Side-chain substitutions in a minibinder against a Chloroflexota transcriptional repressor

The site on this target, a transcriptional repressor from Chloroflexota, mixes positively charged arginines and small hydroxyl-bearing residues with aromatic rings and prolines. A binder has to cover the nonpolar surface while finding partners for the polar groups it shields from water. The starting design is a helical minibinder of 87 residues. All structures and binding outcomes described here are computed, and none comes from an assay.

Target sequence, which may be one domain of the protein: MTDRALSPRAQRLRDAGHKLTNARLAVLDALETGGGHMTSTEILNRVNARDASIGRASVFRALDLFTRLSIIRPTYIDSSMTPAYVMLPDGHHHHIICTNCNRVIEFEDCGLNRLAAELERRLNVQLTGHLLEFYGLCDRCAS

Starting binder sequence: QLSLEEAREILNRLMDRFLEFAYRDPEIAEKLAEELDRFISYFVRRFGKDALREFLNEYFGDDPDMYENDDSEPGRLYRRIIRRYFQ

The two are predicted to dock like this:
């Protein structure tokens, strides 16, 4: 019903040949507007608040698809029972995660290209990607 | 003694937990599947297969047959439960 332009990640779904079902859009919206990494419980709650007709399995199916497409990554910070999901960076966008409020702060240009090249040369390996995350306190929680 | 409502909530949590680990760690997912299977068996003994079917319809949504034809982890879970209890 809305004529809102698709987000880059919604466009990636369509370009990969996946329907933009109500459940998939609701889950993507919950992730994009959640302000940080989110547990499956938090995602389920936000999706149900918007549309209670969306079943729990549809949410997990969307999370499975988004993980396979590298849109999100589950993290298992401790032996806790619920993973947190973090939006993966587009290109060299990396994340700082606030350990108090779960806000995700993105940054670019991690400076690792030189290190990666040196490791490839030194260890005789071919690197195909990297993931960089920092954990700390955001400006709101550090004061 | 668990009430039906309490048992449904436990079943929700066990289903959620299994799906959270299904593609992260196959060994953990297998142990969670065993725990889930034991609780479903208890659930059926206590409340009957009709109660399990009602739970599954709610958990998997309006078209559970959609999961019959896809290879997602929720689809595989659905098929396993159906095969075991409604075959």
């Amino acid at each position: 019903m809305t004529d809102r332009a698709l987000s880059p990640r919604a466009q990636r779904l369509r370009d990969a040949g996946h329907k933009l079902t109500n459940a998939r859009l609701a889950v993507l919206d919950a992730l994009e507007t959640g302000g940080g990494h989110m547990t499956s419980t938090e995602i389920l709650n936000r999706v149900n608040a918007r549309d209670a007709s969306i079943g729990r399995a549809s949410v997990f199916r969307a999370l499975d698809l988004f993980t396979r497409l590298s849109i999100i990554r589950p993290t298992y910070i401790d032996s806790s029972m619920t993973p947190a999901y973090v939006m993966l960076p587009d290109g060299h966008h990396h994340h700082i995660i606030c350990t108090n409020c779960n806000r995700v702060i993105e940054f670019e240009d991690c400076g690792l290209n030189r290190l990666a090249a040196e490791l490839e040369r030194r260890l005789n390996v071919q690197l195909t990607g990297h993931l960089l995350e920092f954990y700390g306190l955001c400006d709101r929680c550090a004061s | 003694q668990l009430s039906l409502e309490e048992a449904r909530e436990i079943l929700n949590r066990l289903m959620d937990r299994f799906l959270e680990f299904a593609y992260r760690d196959p060994e953990i997912a297998e142990k969670l599947a065993e725990e889930l299977d034991r609780f479903i068996s208890y659930f059926v003994r206590r409340f009957g297969k009709d109660a399990l079917r009602e739970f599954l319809n709610e958990y998997f949504g309006d078209d559970p047959d959609m999961y019959e034809n896809d290879d997602s982890e929720p689809g595989r879970l659905y098929r396993r439960i159906i095969r075991r209890y409604f075959q």

Each step substitutes one or two binder residues in the best design so far, called the reference, and compares the variant with it. The starting design is the first reference.

Step 1. The E58N variant is predicted to match the reference in affinity. Binder Glu58, in helix 3, only grazes target Gly55, and the shorter, neutral asparagine does the same. Elsewhere, binder Phe21 loses its packing against target Tyr76, with no evident cost. The negative charge at this peripheral position seems to contribute little. The substitution is not carried forward.

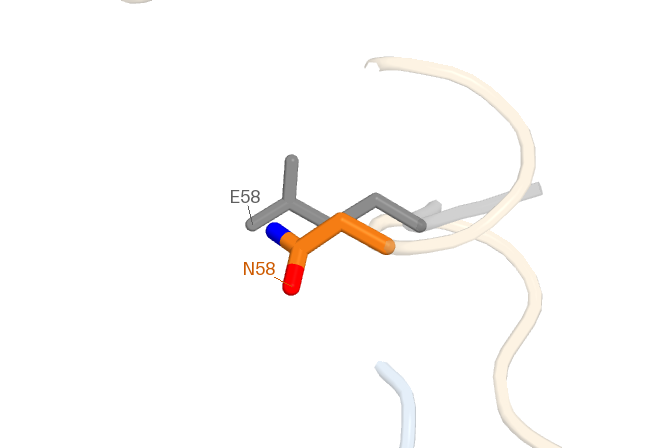
The E58N site, with the old side chain in gray and the new one in orange; target residues, blue in these close-ups, are too distant to be drawn here. These views use one predicted model apiece and draw its polar contacts as dashes; the description keeps to bonds found in a majority of the models.

Step 2. Once E20A and D70N are made, the binder is expected to grip the target more loosely than the reference does. In helix 1, binder Glu20 hydrogen-bonds to target Ser40 and rests against Ser40, Phe60 and Pro83, while binder Asp70, in a loop, forms a salt bridge with target Arg61. Alanine cannot make the hydrogen bond, and asparagine lacks the charge for the salt bridge. The variant cannot be placed reliably on the target, so its contacts are unknown, and this pairing does not show which substitution is responsible. Both are discarded.

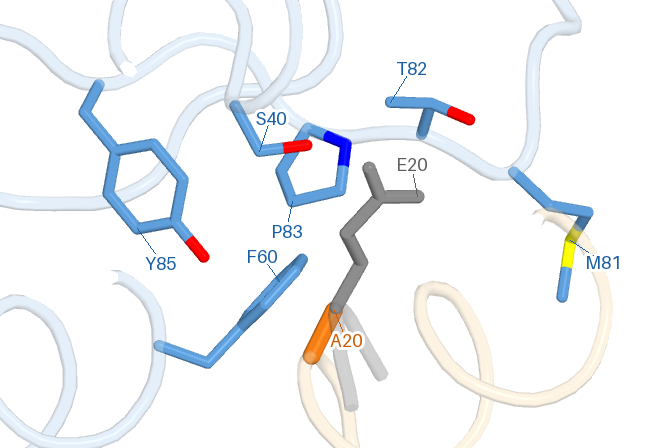
E20A, with target Ser40, Phe60, Met81, Thr82, Pro83 and Tyr85.

Step 3. Owing to E20H, the modelled complex weakens. Histidine can form hydrogen bonds, but it replaces the flexible, negatively charged binder Glu20 with a rigid and mostly neutral ring. No dependable bound structure emerges. A plausible reading is that the ring cannot reproduce the way glutamate reaches target Ser40 while lying along Phe60 and Pro83. The reference keeps Glu20.

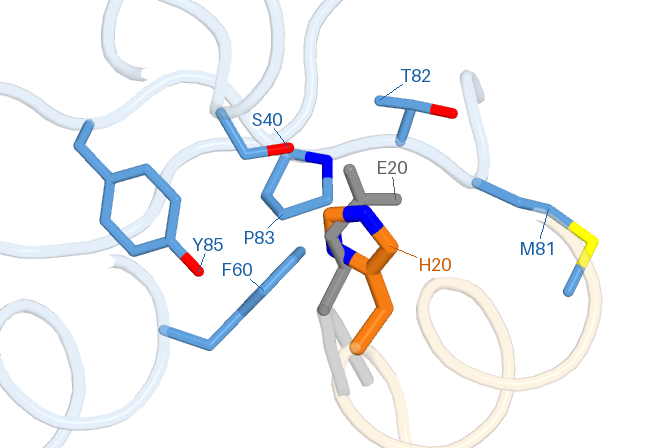
E20H, with target Ser40, Phe60, Pro83 and Tyr85 among the surrounding residues.

Step 4. With P74Y introduced, the design becomes a weaker binder in the prediction. Binder Pro74, in helix 4, sits against target Phe60 and Arg61. The position of the tyrosine variant on the target is uncertain, so any explanation is tentative. The large ring may not fit where the compact proline does, or the local backbone may depend on the rigidity of proline. The substitution is dropped.

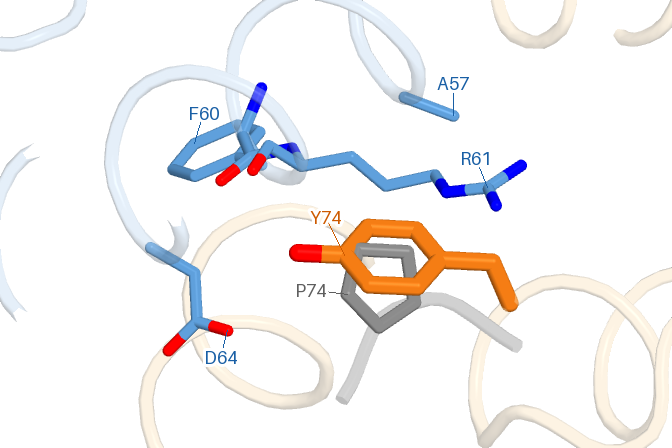
P74Y, with target Ala57, Phe60, Arg61 and Asp64.

Step 5. For the E20Y variant, predicted affinity falls far below that of the reference. Tyrosine removes the carboxylate of binder Glu20 and puts a bulky ring into the space bordered by target Ser40, Phe60 and Pro83. Again the binding geometry is unresolved. Taken with the histidine result, this suggests that the position needs a slender hydrogen-bond acceptor and has little room for a ring, despite the aromatic surface nearby. The reference is unchanged.

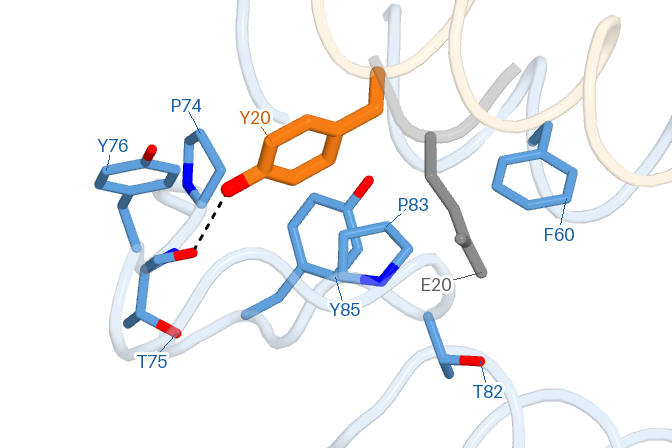
E20Y, with target Phe60, Tyr76, Pro83 and Tyr85 among the surrounding residues.

Step 6. For this binder, F21T and R24W together are predicted to be roughly binding-neutral. Binder Phe21, in helix 1, lies against target Tyr76 and Met81, whereas the smaller threonine only brushes Met81. In the following loop, binder Arg24 rests on target Tyr76, and tryptophan extends that contact to Thr67 and Pro74. Binder Ile28 also settles against target Met81. Packing gained at one position may offset packing lost at the other, although the two effects are not separated. Neither substitution is retained.

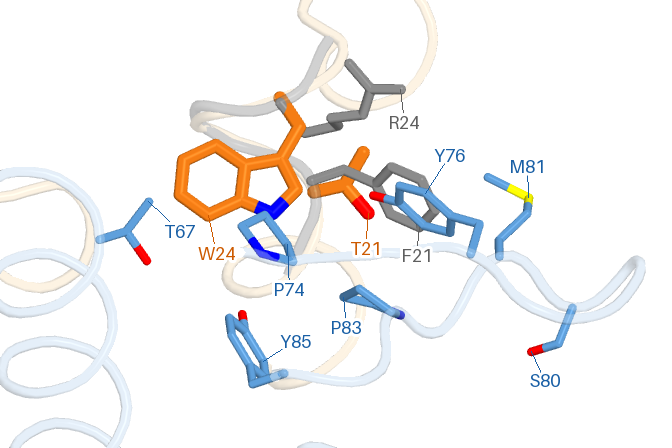
F21T and R24W, with target residues including Thr67, Pro74, Tyr76 and Met81.

Step 7. The Y59W variant shows a loss of predicted affinity. Binder Tyr59, in helix 3, packs against target Arg56 and Ala57, and its backbone hydrogen-bonds to theirs. The tryptophan variant yields no trustworthy arrangement of the two proteins. Backbone hydrogen bonds require a close approach, so the wider indole may disturb them even though it preserves aromatic character. Tyr59 stays.

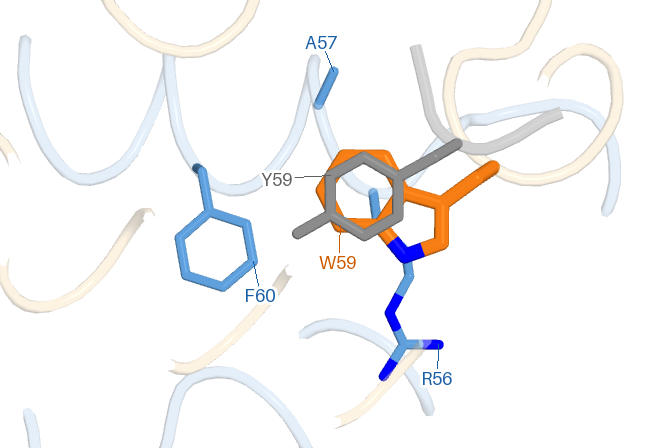
Y59W, with target Arg56, Ala57 and Phe60.

Step 8. Once F60Q is made, the binder is expected to hold the target about as tightly as the reference does. Binder Phe60, in helix 3, rests on target Ala57, while glutamine makes only glancing contact with Gly55 and Ala57. New hydrogen bonds link binder Glu20 to target Tyr85, binder Arg24 to target Tyr76, and binder Asp62 to the backbone of target Gly55. Meanwhile, binder Glu20 no longer packs against target Ser40, nor binder Pro74 against target Arg61. These shifts apparently balance, and the ring seems more dispensable than a close fit at neighboring Tyr59. The substitution is not adopted.

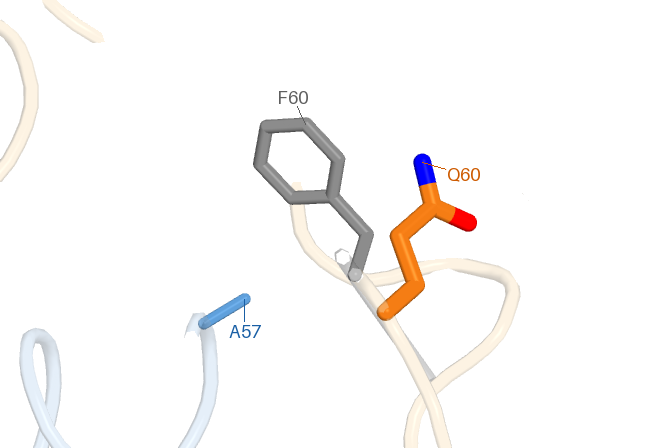
F60Q, with target Ala57.

Step 9. With Y23R and R24E, the modelled complex remains about as stable as before. Binder Tyr23, in the loop after helix 1, contacts target Asp64 and Thr67. Arginine gives up Thr67 but forms a salt bridge with Asp64. Next to it, binder Arg24 packs against target Tyr76, whereas glutamate only skims Pro74 and Tyr76. The new salt bridge brings no net benefit in this combination, perhaps because packing is lost and exposed charges are already well solvated by water. The reference stands.

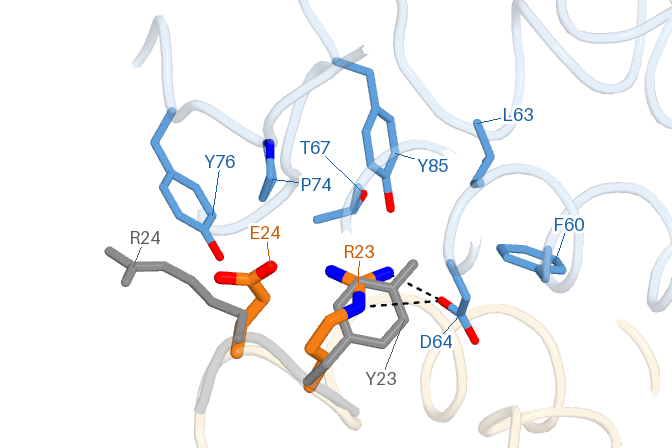
Y23R and R24E, with target residues including Asp64, Thr67, Pro74 and Tyr76.

Step 10. Once R13E is introduced, the design is predicted to become a tighter binder. Position 13, in helix 1 of the binder, makes no persistent target contact as either arginine or glutamate. Elsewhere, binder Asp63 gains a hydrogen bond to target Ser58, and binder Asp65 gains a salt bridge with target Arg24. Binder Glu20 loses packing against target Ser40 and Phe60, and binder Phe21 loses it against target Tyr76. Direct contacts at position 13 do not explain the gain, but the charge reversal may reduce longer-range repulsion from the arginine-rich site. R13E is carried forward in the new reference.

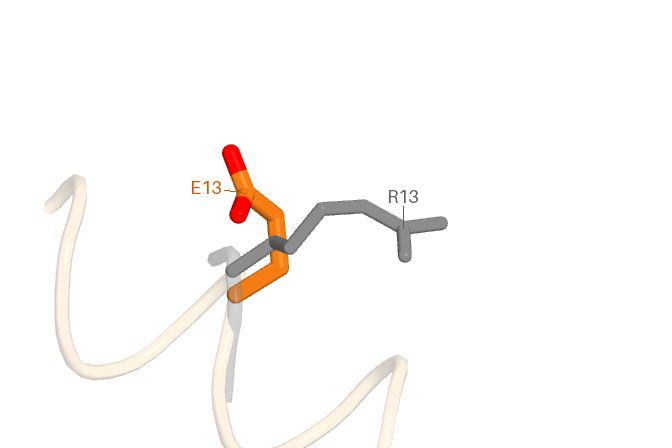
The R13E site, with no target residue near enough to be drawn.

Step 11. For the R24L variant, predicted affinity rises relative to the reference. In the current reference, binder Arg24 lies against target Pro74 and hydrogen-bonds to target Tyr85. Leucine forfeits the hydrogen bond, keeps the Pro74 contact and adds packing against target Pro83. Proline rings present hydrocarbon surfaces, which a branched aliphatic side chain can cover without the cost of stripping water from a charge. That probably outweighs the lost bond. The variant, now carrying R13E and R24L, becomes the reference.

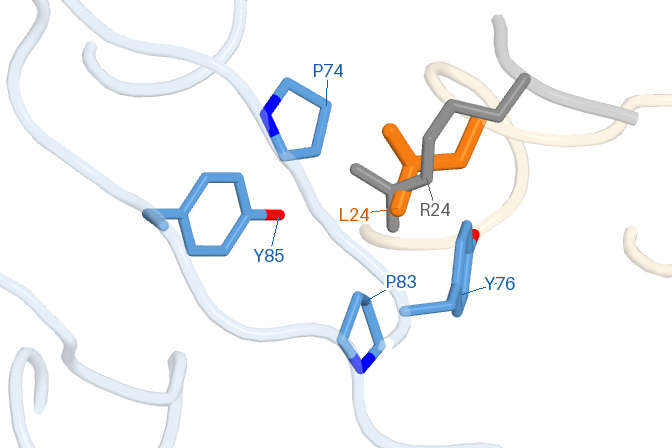
R24L, with target Pro74, Tyr76, Pro83 and Tyr85.

Step 12. In the calculation, L24Q and P74Q together hinder binding. Binder Gln24 hydrogen-bonds to target Tyr76 but abandons the packing of leucine against target Pro74 and Pro83. Binder Pro74 is by now only in marginal contact with target Ala57 and Arg61, and its replacement glutamine rests against Arg61. The added contacts do not compensate. Uncovering the target prolines and removing the binder's own proline could each contribute, and the pair does not distinguish them. Both substitutions are rejected.

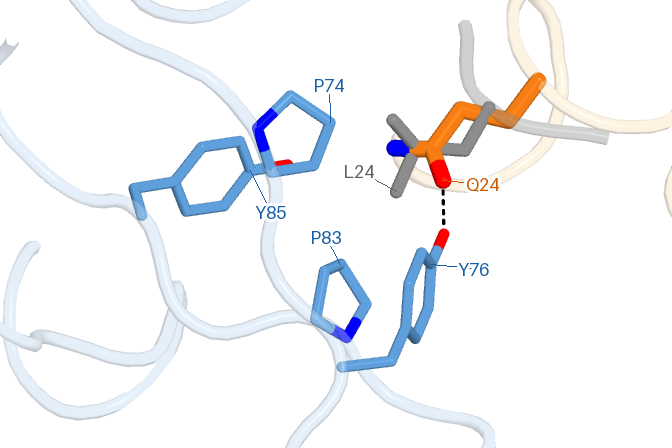
L24Q, with target Pro74, Tyr76, Pro83 and Tyr85.

Step 13. The L24F variant gives a drop in computed affinity. Like binder Leu24, phenylalanine contacts target Pro74, but it lies against Tyr85 in place of Pro83. A salt bridge also appears between binder Asp65 and target Lys19, without rescuing the result. Both side chains are nonpolar, so shape is the likely difference, with branched leucine suiting the two target prolines better than a flat ring does. The tryptophan of step 6 is consistent with this, since it only drew level with arginine, and did so alongside another substitution. Leu24 is retained.

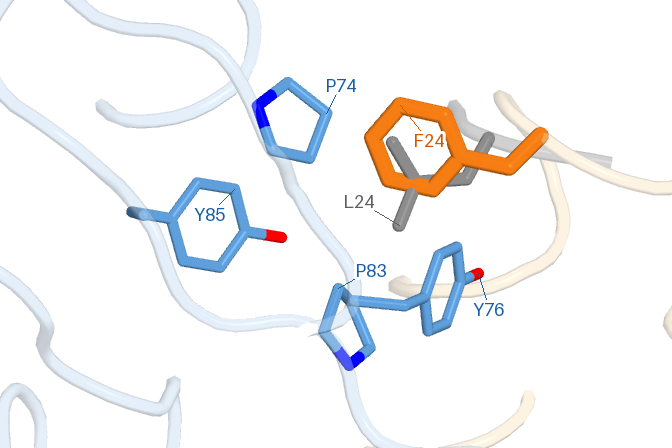
L24F, with target Pro74, Tyr76, Pro83 and Tyr85.

Step 14. Once I28R and E58V are made, the binder is expected to grip the target more tightly than the reference does. Binder Ile28, in helix 2, scarcely reaches target Met81. The longer arginine packs against that residue and hydrogen-bonds to its backbone, using both its hydrocarbon stem and its polar tip. Binder Val58 remains peripheral, brushing target Arg56 as well as Gly55, and binder Leu24 loses its contact with target Pro83. Arg28 supplies the more visible new interaction, but neither substitution is tested alone, so the gain belongs to the pair. Both join R13E and R24L in the reference.

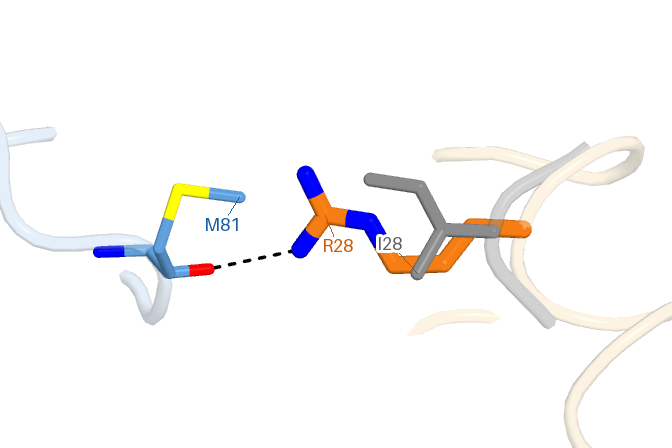
I28R, with target Met81.

Step 15. Owing to E20A, now made alone, the predicted complex weakens. In this reference, binder Glu20 hydrogen-bonds to target Ser40 and Tyr85 and packs against Phe60, Pro83 and Tyr85. Alanine keeps only the Pro83 contact. The hydrogen bonds from binder Arg17 to target Ser40 and from binder Arg28 to the backbone of target Met81 also disappear. New packing of binder Phe21 against target Met81, and of binder Leu24 against target Tyr76 and Pro83, does not make up the difference. Glutamate thus appears to hold neighboring polar contacts in place as well as making its own, and it is kept.

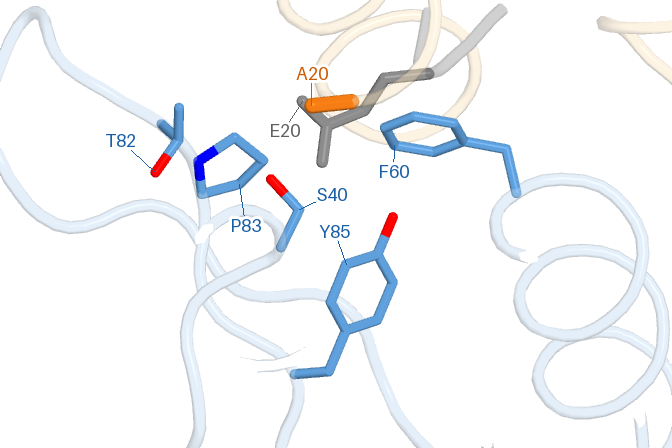
E20A, with target Ser40, Phe60, Thr82, Pro83 and Tyr85.

Step 16. With Y67F introduced, the design is predicted to bind neither more tightly nor more weakly. Binder Tyr67, in a loop, contacts target Ala57 and hydrogen-bonds to Ser58 in the starting design, but it has no lasting target contact in the current reference. Phenylalanine has none either, although neighboring binder Met66 comes to rest on target Ala57. Removing a hydroxyl that no longer has a partner on the target evidently costs little. The substitution is not carried forward.

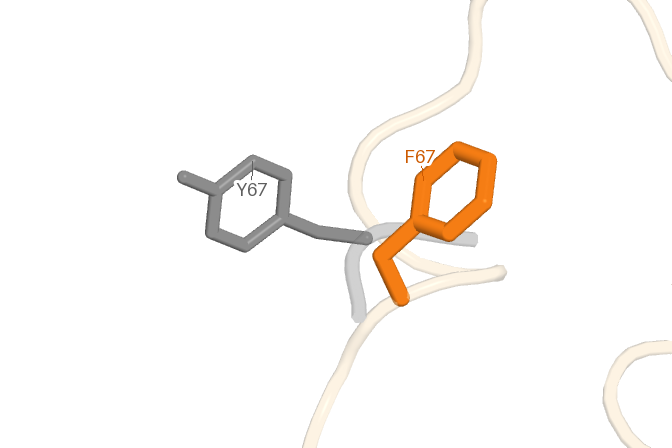
The Y67F site, with no target residue within drawing distance.

The best design overall is the reference from step 14, which carries R13E, R24L, I28R and E58V. It is predicted to bind far better than the starting design, and its interface is modelled with confidence.

Final binder sequence: QLSLEEAREILNELMDRFLEFAYLDPERAEKLAEELDRFISYFVRRFGKDALREFLNVYFGDDPDMYENDDSEPGRLYRRIIRRYFQ

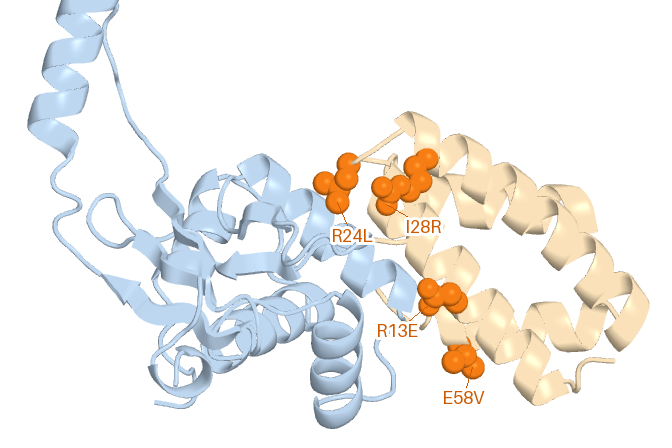
The whole final complex, with the target in pale blue, the binder in pale orange and the side chains that differ from the start as orange spheres.

The predictions favor, most clearly, a glutamate at binder position 20, where it accepts hydrogen bonds from target Ser40 and Tyr85 and lies along Phe60 and Pro83. Beside it, they favor a medium-sized aliphatic residue, leucine, at binder position 24 against target Pro74. Tyrosine is preferred to tryptophan at binder position 59, where the backbone pairs with target Arg56 and Ala57, and proline to tyrosine at binder position 74, near target Arg61. Glutamate does better than arginine at binder position 13, outside the contact surface. An arginine at binder position 28, reaching target Met81, is favored in combination with Val58.

The modelled interface also meets the target's arginines with acidic side chains, pairing binder Asp16 with target Arg56 and binder Asp70 with target Arg61, while binder Leu19 covers target Ala57 and Phe60. No step isolates the value of these contacts. The substitutions tried at binder positions 21, 23, 60 and 67, some of them in pairs, leave predicted binding about level. The predictions argue against truncating binder Glu20, against putting a ring at position 20 or 24, and against enlarging the side chain at 59 or 74. They also caution against counting on an extra hydrogen bond or salt bridge when it comes at the expense of well-fitted packing.